# Designing a minibinder against a YopX domain protein

The target is a YopX domain-containing protein from Paenibacillaceae, and the sequence used may be just one domain of it.

Target: MREIKFRGKRVDNGEWVYGNLIGTDAIVGEIVDFTDEYFNTEFWYRVDPKTVGQYTGLKDRNSMEIYEGDIVHIIDNGFADKNDIQDFEEWLKDEDVISHEIDDEGWITYKYSRTKDVVVMDRFPVYWLKDETFGYEGEDLIYPSDCEVIGNIHEDTGQEEEE

The site is mostly strands and loops. It offers hydrophobic side chains, including Phe6, Ile22, Phe34, Phe39 and Trp44, alongside the polar Asn20 and a strand edge running from Glu37 to Thr41.

Starting binder, 76 residues: MLIDDFDEEDDKDEYAYAINYASAHGYFESEDYEVINDDDPDNDGGTVEIKMKPGLLEFLLEILEELLEEEEEEER

This is the structural model for those sequences.
Amino acid sequence: MREIKFRGKRVDNGEWVYGNLIGTDAIVGEIVDFTDEYFNTEFWYRVDPKTVGQYTGLKDRNSMEIYEGDIVHIIDNGFADKNDIQDFEEWLKDEDVISHEIDDEGWITYKYSRTKDVVVMDRFPVYWLKDETFGYEGEDLIYPSDCEVIGNIHEDTGQEEEE
Amino acid sequence: MLIDDFDEEDDKDEYAYAINYASAHGYFESEDYEVINDDDPDNDGGTVEIKMKPGLLEFLLEILEELLEEEEEEER
Repeated sequence: MREIKFRGKRVDNGEWVYGNLIGTDAIVGEIVDFTDEYFNTEFWYRVDPKTVGQYTGLKDRNSMEIYEGDIVHIIDNGFADKNDIQDFEEWLKDEDVISHEIDDEGWITYKYSRTKDVVVMDRFPVYWLKDETFGYEGEDLIYPSDCEVIGNIHEDTGQEEEE
Repeated sequence: MLIDDFDEEDDKDEYAYAINYASAHGYFESEDYEVINDDDPDNDGGTVEIKMKPGLLEFLLEILEELLEEEEEEER
């Protein structure tokens, strides 16, 4: 079985807590000394159920654990016709293009960065990233090692564009 | 694998899985448990005991077993 844990914001102080989910609104520590009616744990905290997110079992390129509700920066692949682009330098900036190649016919293959909300479609077994289409174009896959967690949907990132 | 061959860590993972699964899918709700021995005001080292509704864990383990059987059938 893969590692299972959840996070949630504590209702008493707004800090994140990580552990096992019990009910819709509490997170506990390690589950030990269990029977069919009882278990012991290190802590019990009530959390805001809207902030509860499951660990995907995956880590980003910096070895940060990726949770449901995280916002990740992704390196992805793109394909475009240069003849459809009015201002190429502006297009490179607007599309966050990292690298590109242009063939003799004006086709651009490129890598770009984008952000994505991590949504788990089915808790158990886990989806790692939700793309609403999840289809890949040109057989591209979104790999955790090409992601960087930059925030989550329950907080403002605090970052402005360009920084 | 026989139950007698399980070590404590394997059983612990299975129980944790069932608890988390139930919570995530609405089979285990706030009214299905109570917190016992949580009267340390500083929360500084006491253990917390969670009492679950009778029979809940057995029910969840049955669901887990069915899910594992479905995965084996899909692989065939």

The binder lays its first helix across the site and pairs its second strand with that edge. All structures and outcomes here are computed, with each effect coming from a comparison of predicted interfaces rather than a measurement. Substitutions are always in the binder.

## The first helix and the surface around target Asn20

Placing Y17R+A24D+S30N+L57Y in the starting binder shifts predicted binding favorably. Asp24 forms a salt bridge with target Arg123 and packs on target Phe6, while Asn30 hydrogen bonds to target Thr24 in place of Asp25. Tyr57 extends the old leucine's contact with target Asp36 to Phe34 and Thr35. Arg17 keeps target Met1 and Ile4, though both it and Asp24 let go of target Phe124. No single substitution can take the credit, and all four carry forward as the working design.

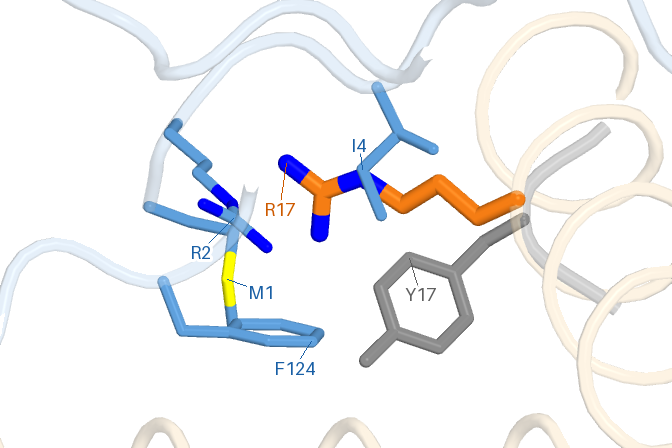
Y17R near target Met1, Ile4 and Phe124, with the old side chain gray, the new one orange and target residues blue. Throughout, dashed lines are the polar contacts of just the one model drawn; the text follows the consensus of the predictions, so the two can differ.

Next is N20V+D24W+E29Q+Y57V, and the predicted verdict is a loss. Binder Asn20 hydrogen bonds to the target's own Asn20 and to the backbone of target Leu21, which a valine side chain cannot do. Trp24 reaches target Leu21 but gives up the salt bridge, and Val57 retains only target Asp36. The new hydrophobic contact apparently cannot pay for all that.

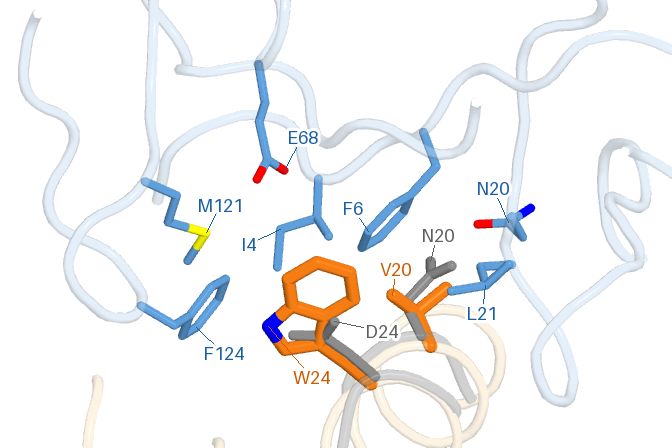
N20V and D24W beside target Ile4, Phe6, Asn20 and Leu21.

F6Y+N20D+D24Q+F28D is predicted to bind far more loosely than the working design. The model cannot place it reliably, so only the old contacts offer clues. Aspartate at 20 lacks the amide that can donate to a backbone carbonyl, and aspartate at 28 removes a ring from target Ile22. Either could be costly.

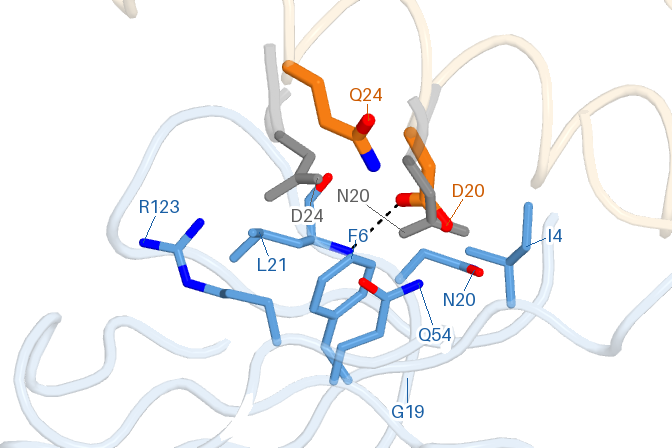
N20D and D24Q with target Phe6, Asn20, Leu21 and Arg123.

In the working design, D11A+N20S+S23E+E49G shifts predicted binding sharply for the worse. Again, no dependable bound structure emerges. Binder Ser23 normally nestles against target Leu21 to Gly23 and hydrogen bonds to their backbone, a space probably too tight for glutamate. Serine at 20 may also be too short to replace the asparagine.

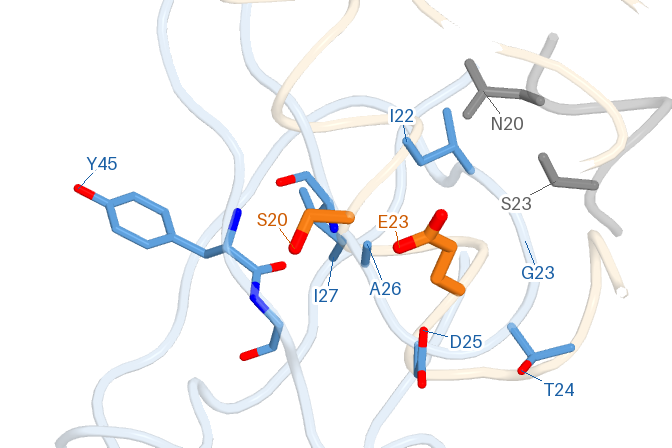
N20S and S23E, overlaid on the working design's pose, near target Ile22, Gly23, Thr24 and Asp25.

## The target's Phe34 patch and strand edge

For K12I+Y15F+E29K+E49Q, the computed verdict is a gain. Ile12 trades lysine's backbone hydrogen bond at target Val32 for packing on target Ile31 and Phe34. Phe15 keeps the tyrosine's contacts with those two and target Phe39, so the hydroxyl looks dispensable. Gln49 adds a hydrogen bond to target Asn40. Lys29 hardly meets the target, although less negative charge may suit this acidic site. All four join the working design.

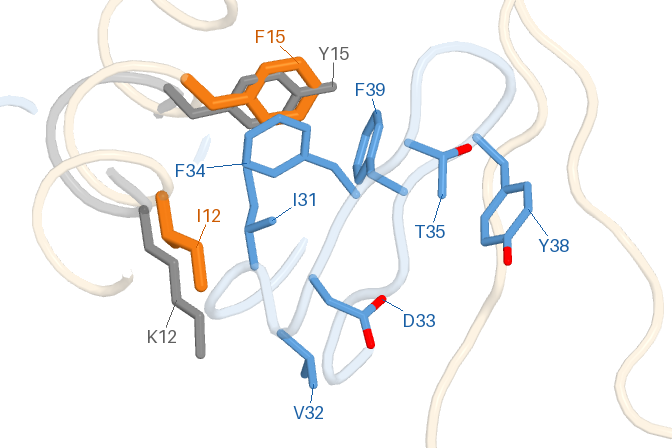
Y15F and K12I against target Ile31, Val32, Phe34 and Phe39.

F28W+Q49K+I50S+E71Q comes out probably looser than the working design in the prediction. Binder Ile50 fills a pocket formed by target Ile22, Phe39 and Trp44. Serine preserves the strand pairing but touches only the phenylalanine, which likely leaves a gap. Trp28 also loses a backbone hydrogen bond to target Gly23, and Lys49 loses the bond to target Asn40.

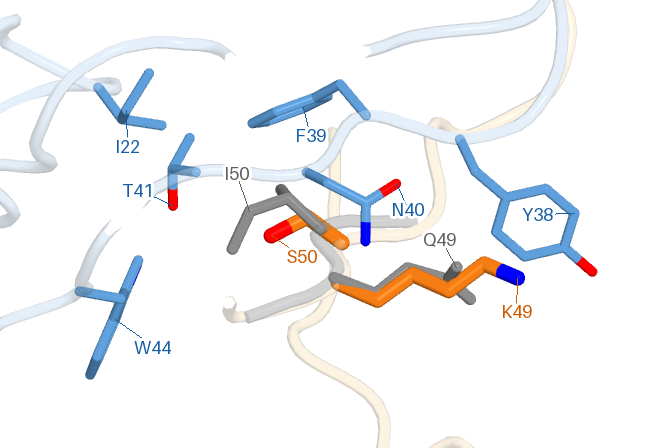
I50S and Q49K among target Ile22, Tyr38, Phe39, Asn40 and Trp44.

Introducing F28S+Q49N+K51P+M52L moves modelled binding in an unfavorable direction. The strand changes explain little, since Asn49 and Leu52 keep their predecessors' contacts and position 51 stays peripheral. Ser28 is the likelier problem: it no longer covers target Ile22 or bonds to target Gly23. Nearby, binder Tyr33 comes away from target Trp44.

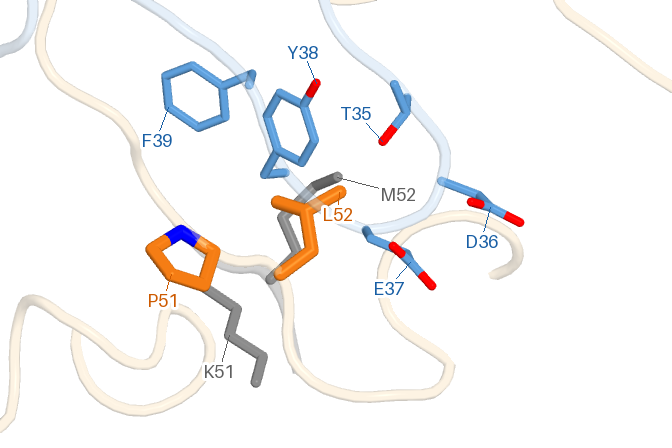
M52L and K51P along target Glu37, Tyr38 and Phe39.

## Polar anchors and the packing around them

With N20H+Q49K+K51Y+Y57H, the predicted verdict is a large loss. His20 still touches target Ile4 and Phe6 but makes neither of asparagine's hydrogen bonds. Binder Ser23 loses its packing too, suggesting that the bulkier ring displaces the helix. His57 gains a backbone bond at target Asp36 but leaves target Phe34 and Thr35, and Lys49 again misses the bond to target Asn40.

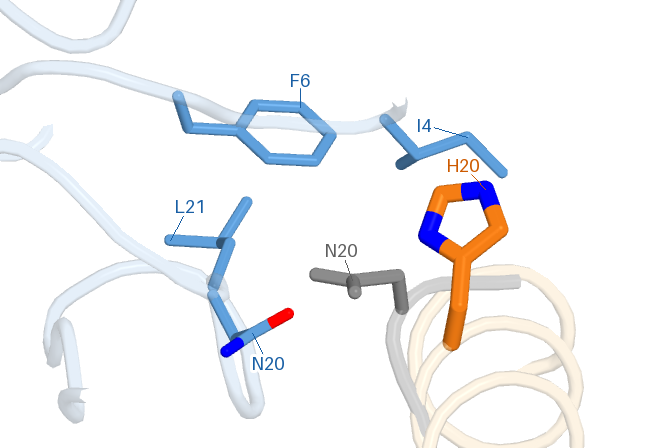
N20H beside target Ile4, Phe6, Asn20 and Leu21.

N20M+V48T+I50L+K51S is expected to be much looser than the working design. Met20 merely packs on target Asn20, with no hydrogen bonds. Leu50 has the same volume as isoleucine, yet loses target Ile22 and Trp44, so this pocket seems to care about branching as well as hydrophobicity. Thr48 keeps its backbone pairing with target Thr41.

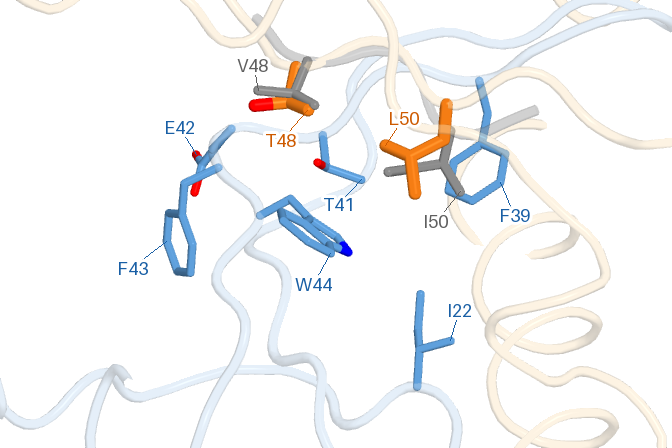
I50L and V48T with target Ile22, Phe39, Thr41, Phe43 and Trp44.

Adding D11E+F15E+D24K+E71F to the working design strongly disfavors predicted binding. Glu15 puts a charge on a hydrophobic patch and loses target Ile31 and Phe39, while binder residues 11 and 12 slip off target Phe34. Lys24 still packs on target Phe6 but may be unwelcome near target Arg123. Phe71 picks up target Met1, apparently to little avail.

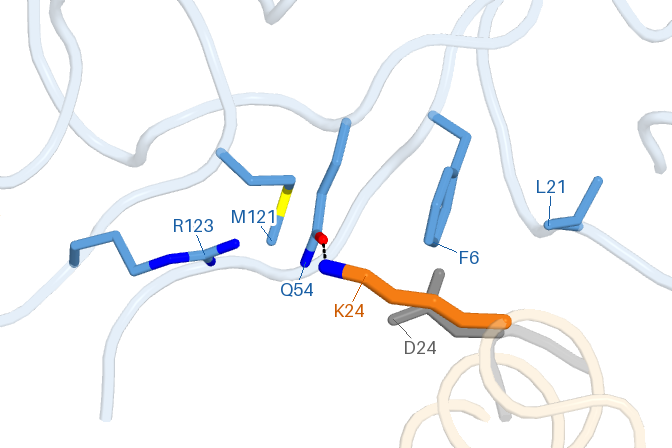
D24K near target Phe6, Leu21 and Arg123.

The verdict on D11S+F28Y+N30L+Y57H is a large computed loss. Leu30 replaces the hydrogen bonds to target Thr24 with packing on target Trp44 and Arg46. Tyr28, just a hydroxyl larger than phenylalanine, loses both target Ile22 and the bond to target Gly23. Binder Ile50 also leaves target Ile22, so disturbing this loop may unsettle the neighboring pocket.

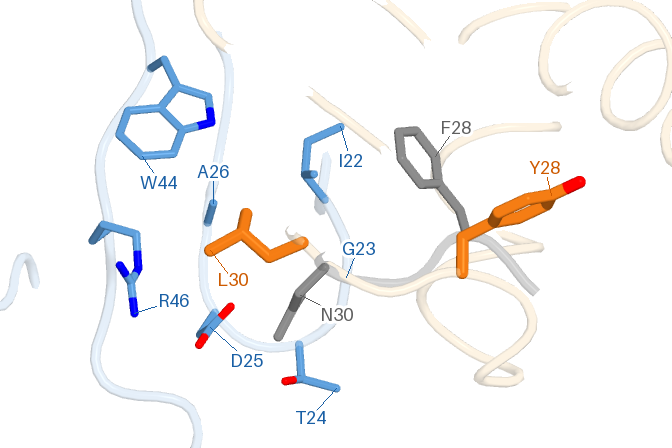
N30L and F28Y near target Ile22, Gly23, Thr24, Trp44 and Arg46.

F6L+D11L+N20T+Q49E is probably looser than the working design, going by the prediction. Thr20 keeps a hydrogen bond to target Asn20 but not the one to the target Leu21 backbone, so it looks like only a partial stand-in. Glu49 loses the bond to target Asn40. Leu11 keeps target Phe34, and position 6 has no consistent contact either way.

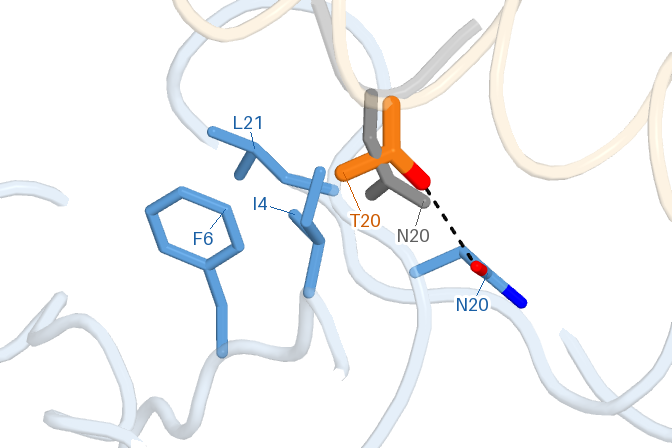
N20T with target Ile4, Phe6, Asn20 and Leu21.

## The hydrophobic surface around target Ile22 and Phe39

Putting F15I+T47P+I50V+K51N into the working design shifts predicted binding far in the unfavorable direction. Ile15 is hydrophobic but reaches only target Phe34, suggesting that the patch needs the breadth of a ring. Val50, one carbon short of isoleucine, loses target Ile22. Binder Asn20 also loses its packing on target Ile4 and Phe6.

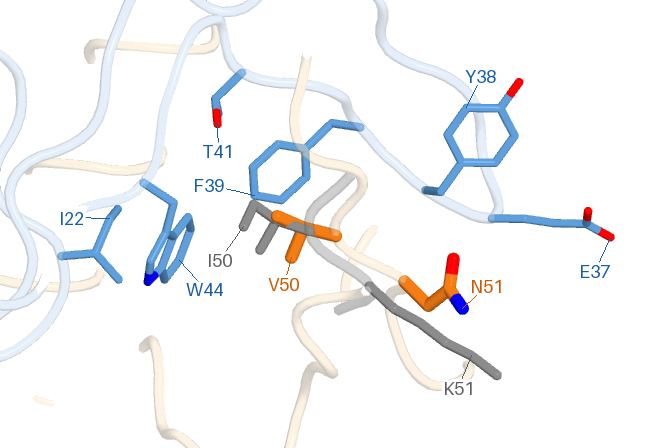
I50V and K51N near target Ile22, Tyr38, Phe39 and Trp44.

For D24P+N30H+I50V+Y57F, the modelled verdict is a heavy loss. Val50 now misses both target Ile22 and Trp44, and His30 bonds to target Asp25 instead of Thr24. Pro24 adds contact with target Leu21, but proline lacks a backbone NH and may distort the helix. Phe57 keeps all the tyrosine's contacts, making it the least likely cause.

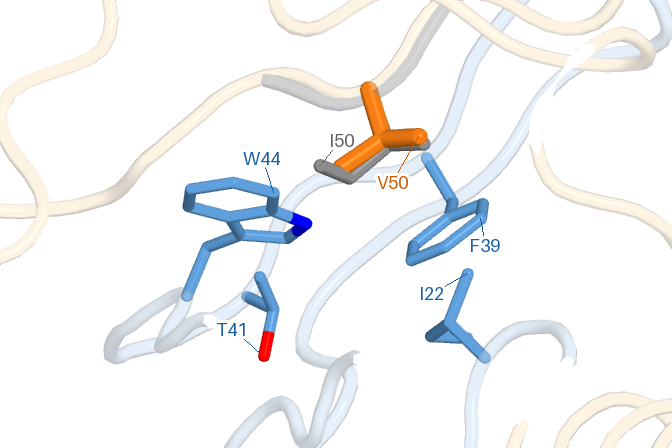
I50V among target Ile22, Phe39, Thr41 and Trp44.

A16L+I19V+Y33S+I50F is predicted to be far looser than the working design. Ser33 gives up tyrosine's packing on target Ile22 and Trp44, along with its hydrogen bond to the latter. Phe50 reaches target Val28 and Thr41 but loses Ile22, and Val19 retreats from target Phe39. Leu16 gains target Asn20 and Ile31, yet added bulk seems a poor exchange for covering target Ile22.

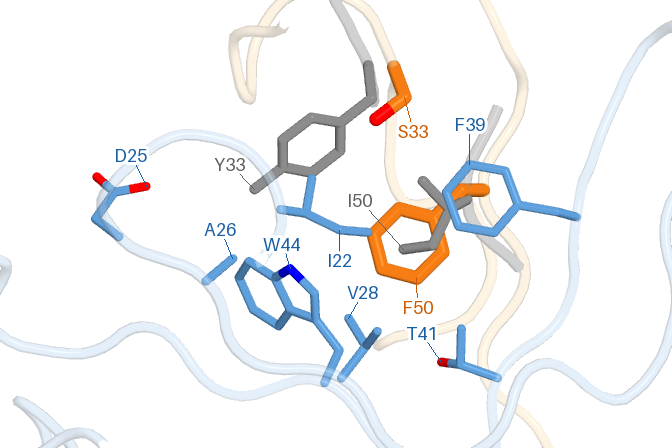
I50F and Y33S around target Ile22, Val28, Phe39 and Trp44.

In the working design, F28R+N30S+M52A+E71I moves computed binding steeply downhill. The complex is too uncertain to read new contacts from. Alanine is unlikely to match methionine's packing across target Glu37, Tyr38 and Phe39, and arginine brings a charge to where binder Phe28 covered target Ile22. Ser30 was already tolerated in the starting binder.

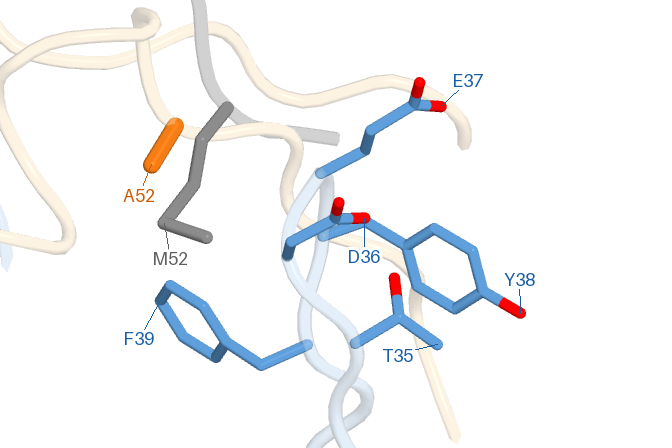
M52A beside target Glu37, Tyr38 and Phe39.

Take F15S+R17V+N20F+N30R, and the predicted verdict is a large loss. Ser15 keeps only target Phe34, and Val17 loses target Met1. Phe20 finds new packing on target Ile22, Val28 and Ile31 but forfeits both hydrogen bonds. Arg30 forms a salt bridge with target Asp25, possibly offset by repulsion from target Arg46.

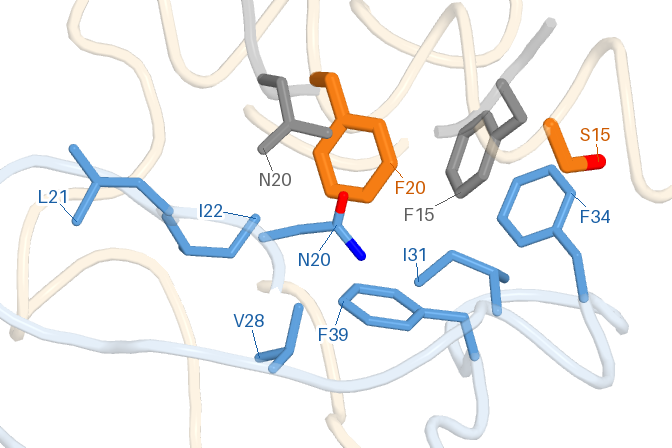
N20F and F15S with target Asn20, Ile22, Ile31, Phe34 and Phe39.

## The whole interface

The best design combines Y17R+A24D+S30N+L57Y with K12I+Y15F+E29K+E49Q. Its interface is confidently modelled, and it is predicted to bind better than the starting binder.

Final binder: MLIDDFDEEDDIDEFARAINYASDHGYFKNEDYEVINDDDPDNDGGTVQIKMKPGLYEFLLEILEELLEEEEEEER

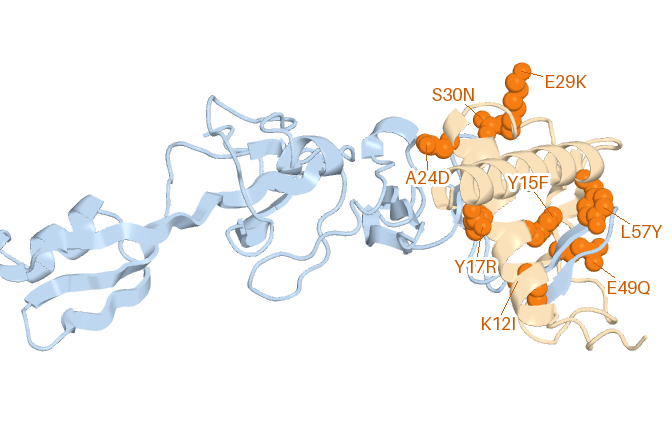
The final complex, with the target pale blue, the binder pale orange and side chains that differ from the start as orange spheres.

Because substitutions came in groups, preferences at individual positions are inferences. The predictions favor a polar anchor on the first helix, with binder Asn20 bonding to target Asn20 and Leu21, and a small Ser23 against the target backbone. Every variant that replaces binder Asn20 fares worse. On the target's Ile31, Phe34 and Phe39 patch, they favor hydrophobic Ile12 and an aromatic ring at binder position 15, with another ring at 57 beside target Phe34.

Around target Ile22 and Trp44, they favor binder Phe28, Tyr33 and Ile50, and every replacement tried at 50 loses contact with target Ile22. Binder residues 48, 50 and 52 supply the strand pairing, with a sizeable hydrophobic side chain at 52. Amides at binder positions 30 and 49 suit target Thr24 and Asn40.

The predictions argue against putting charge on the hydrophobic patches, shrinking the side chains that cover them, reshaping Ile50, or trading the hydrogen bonds at binder position 20 for bulk.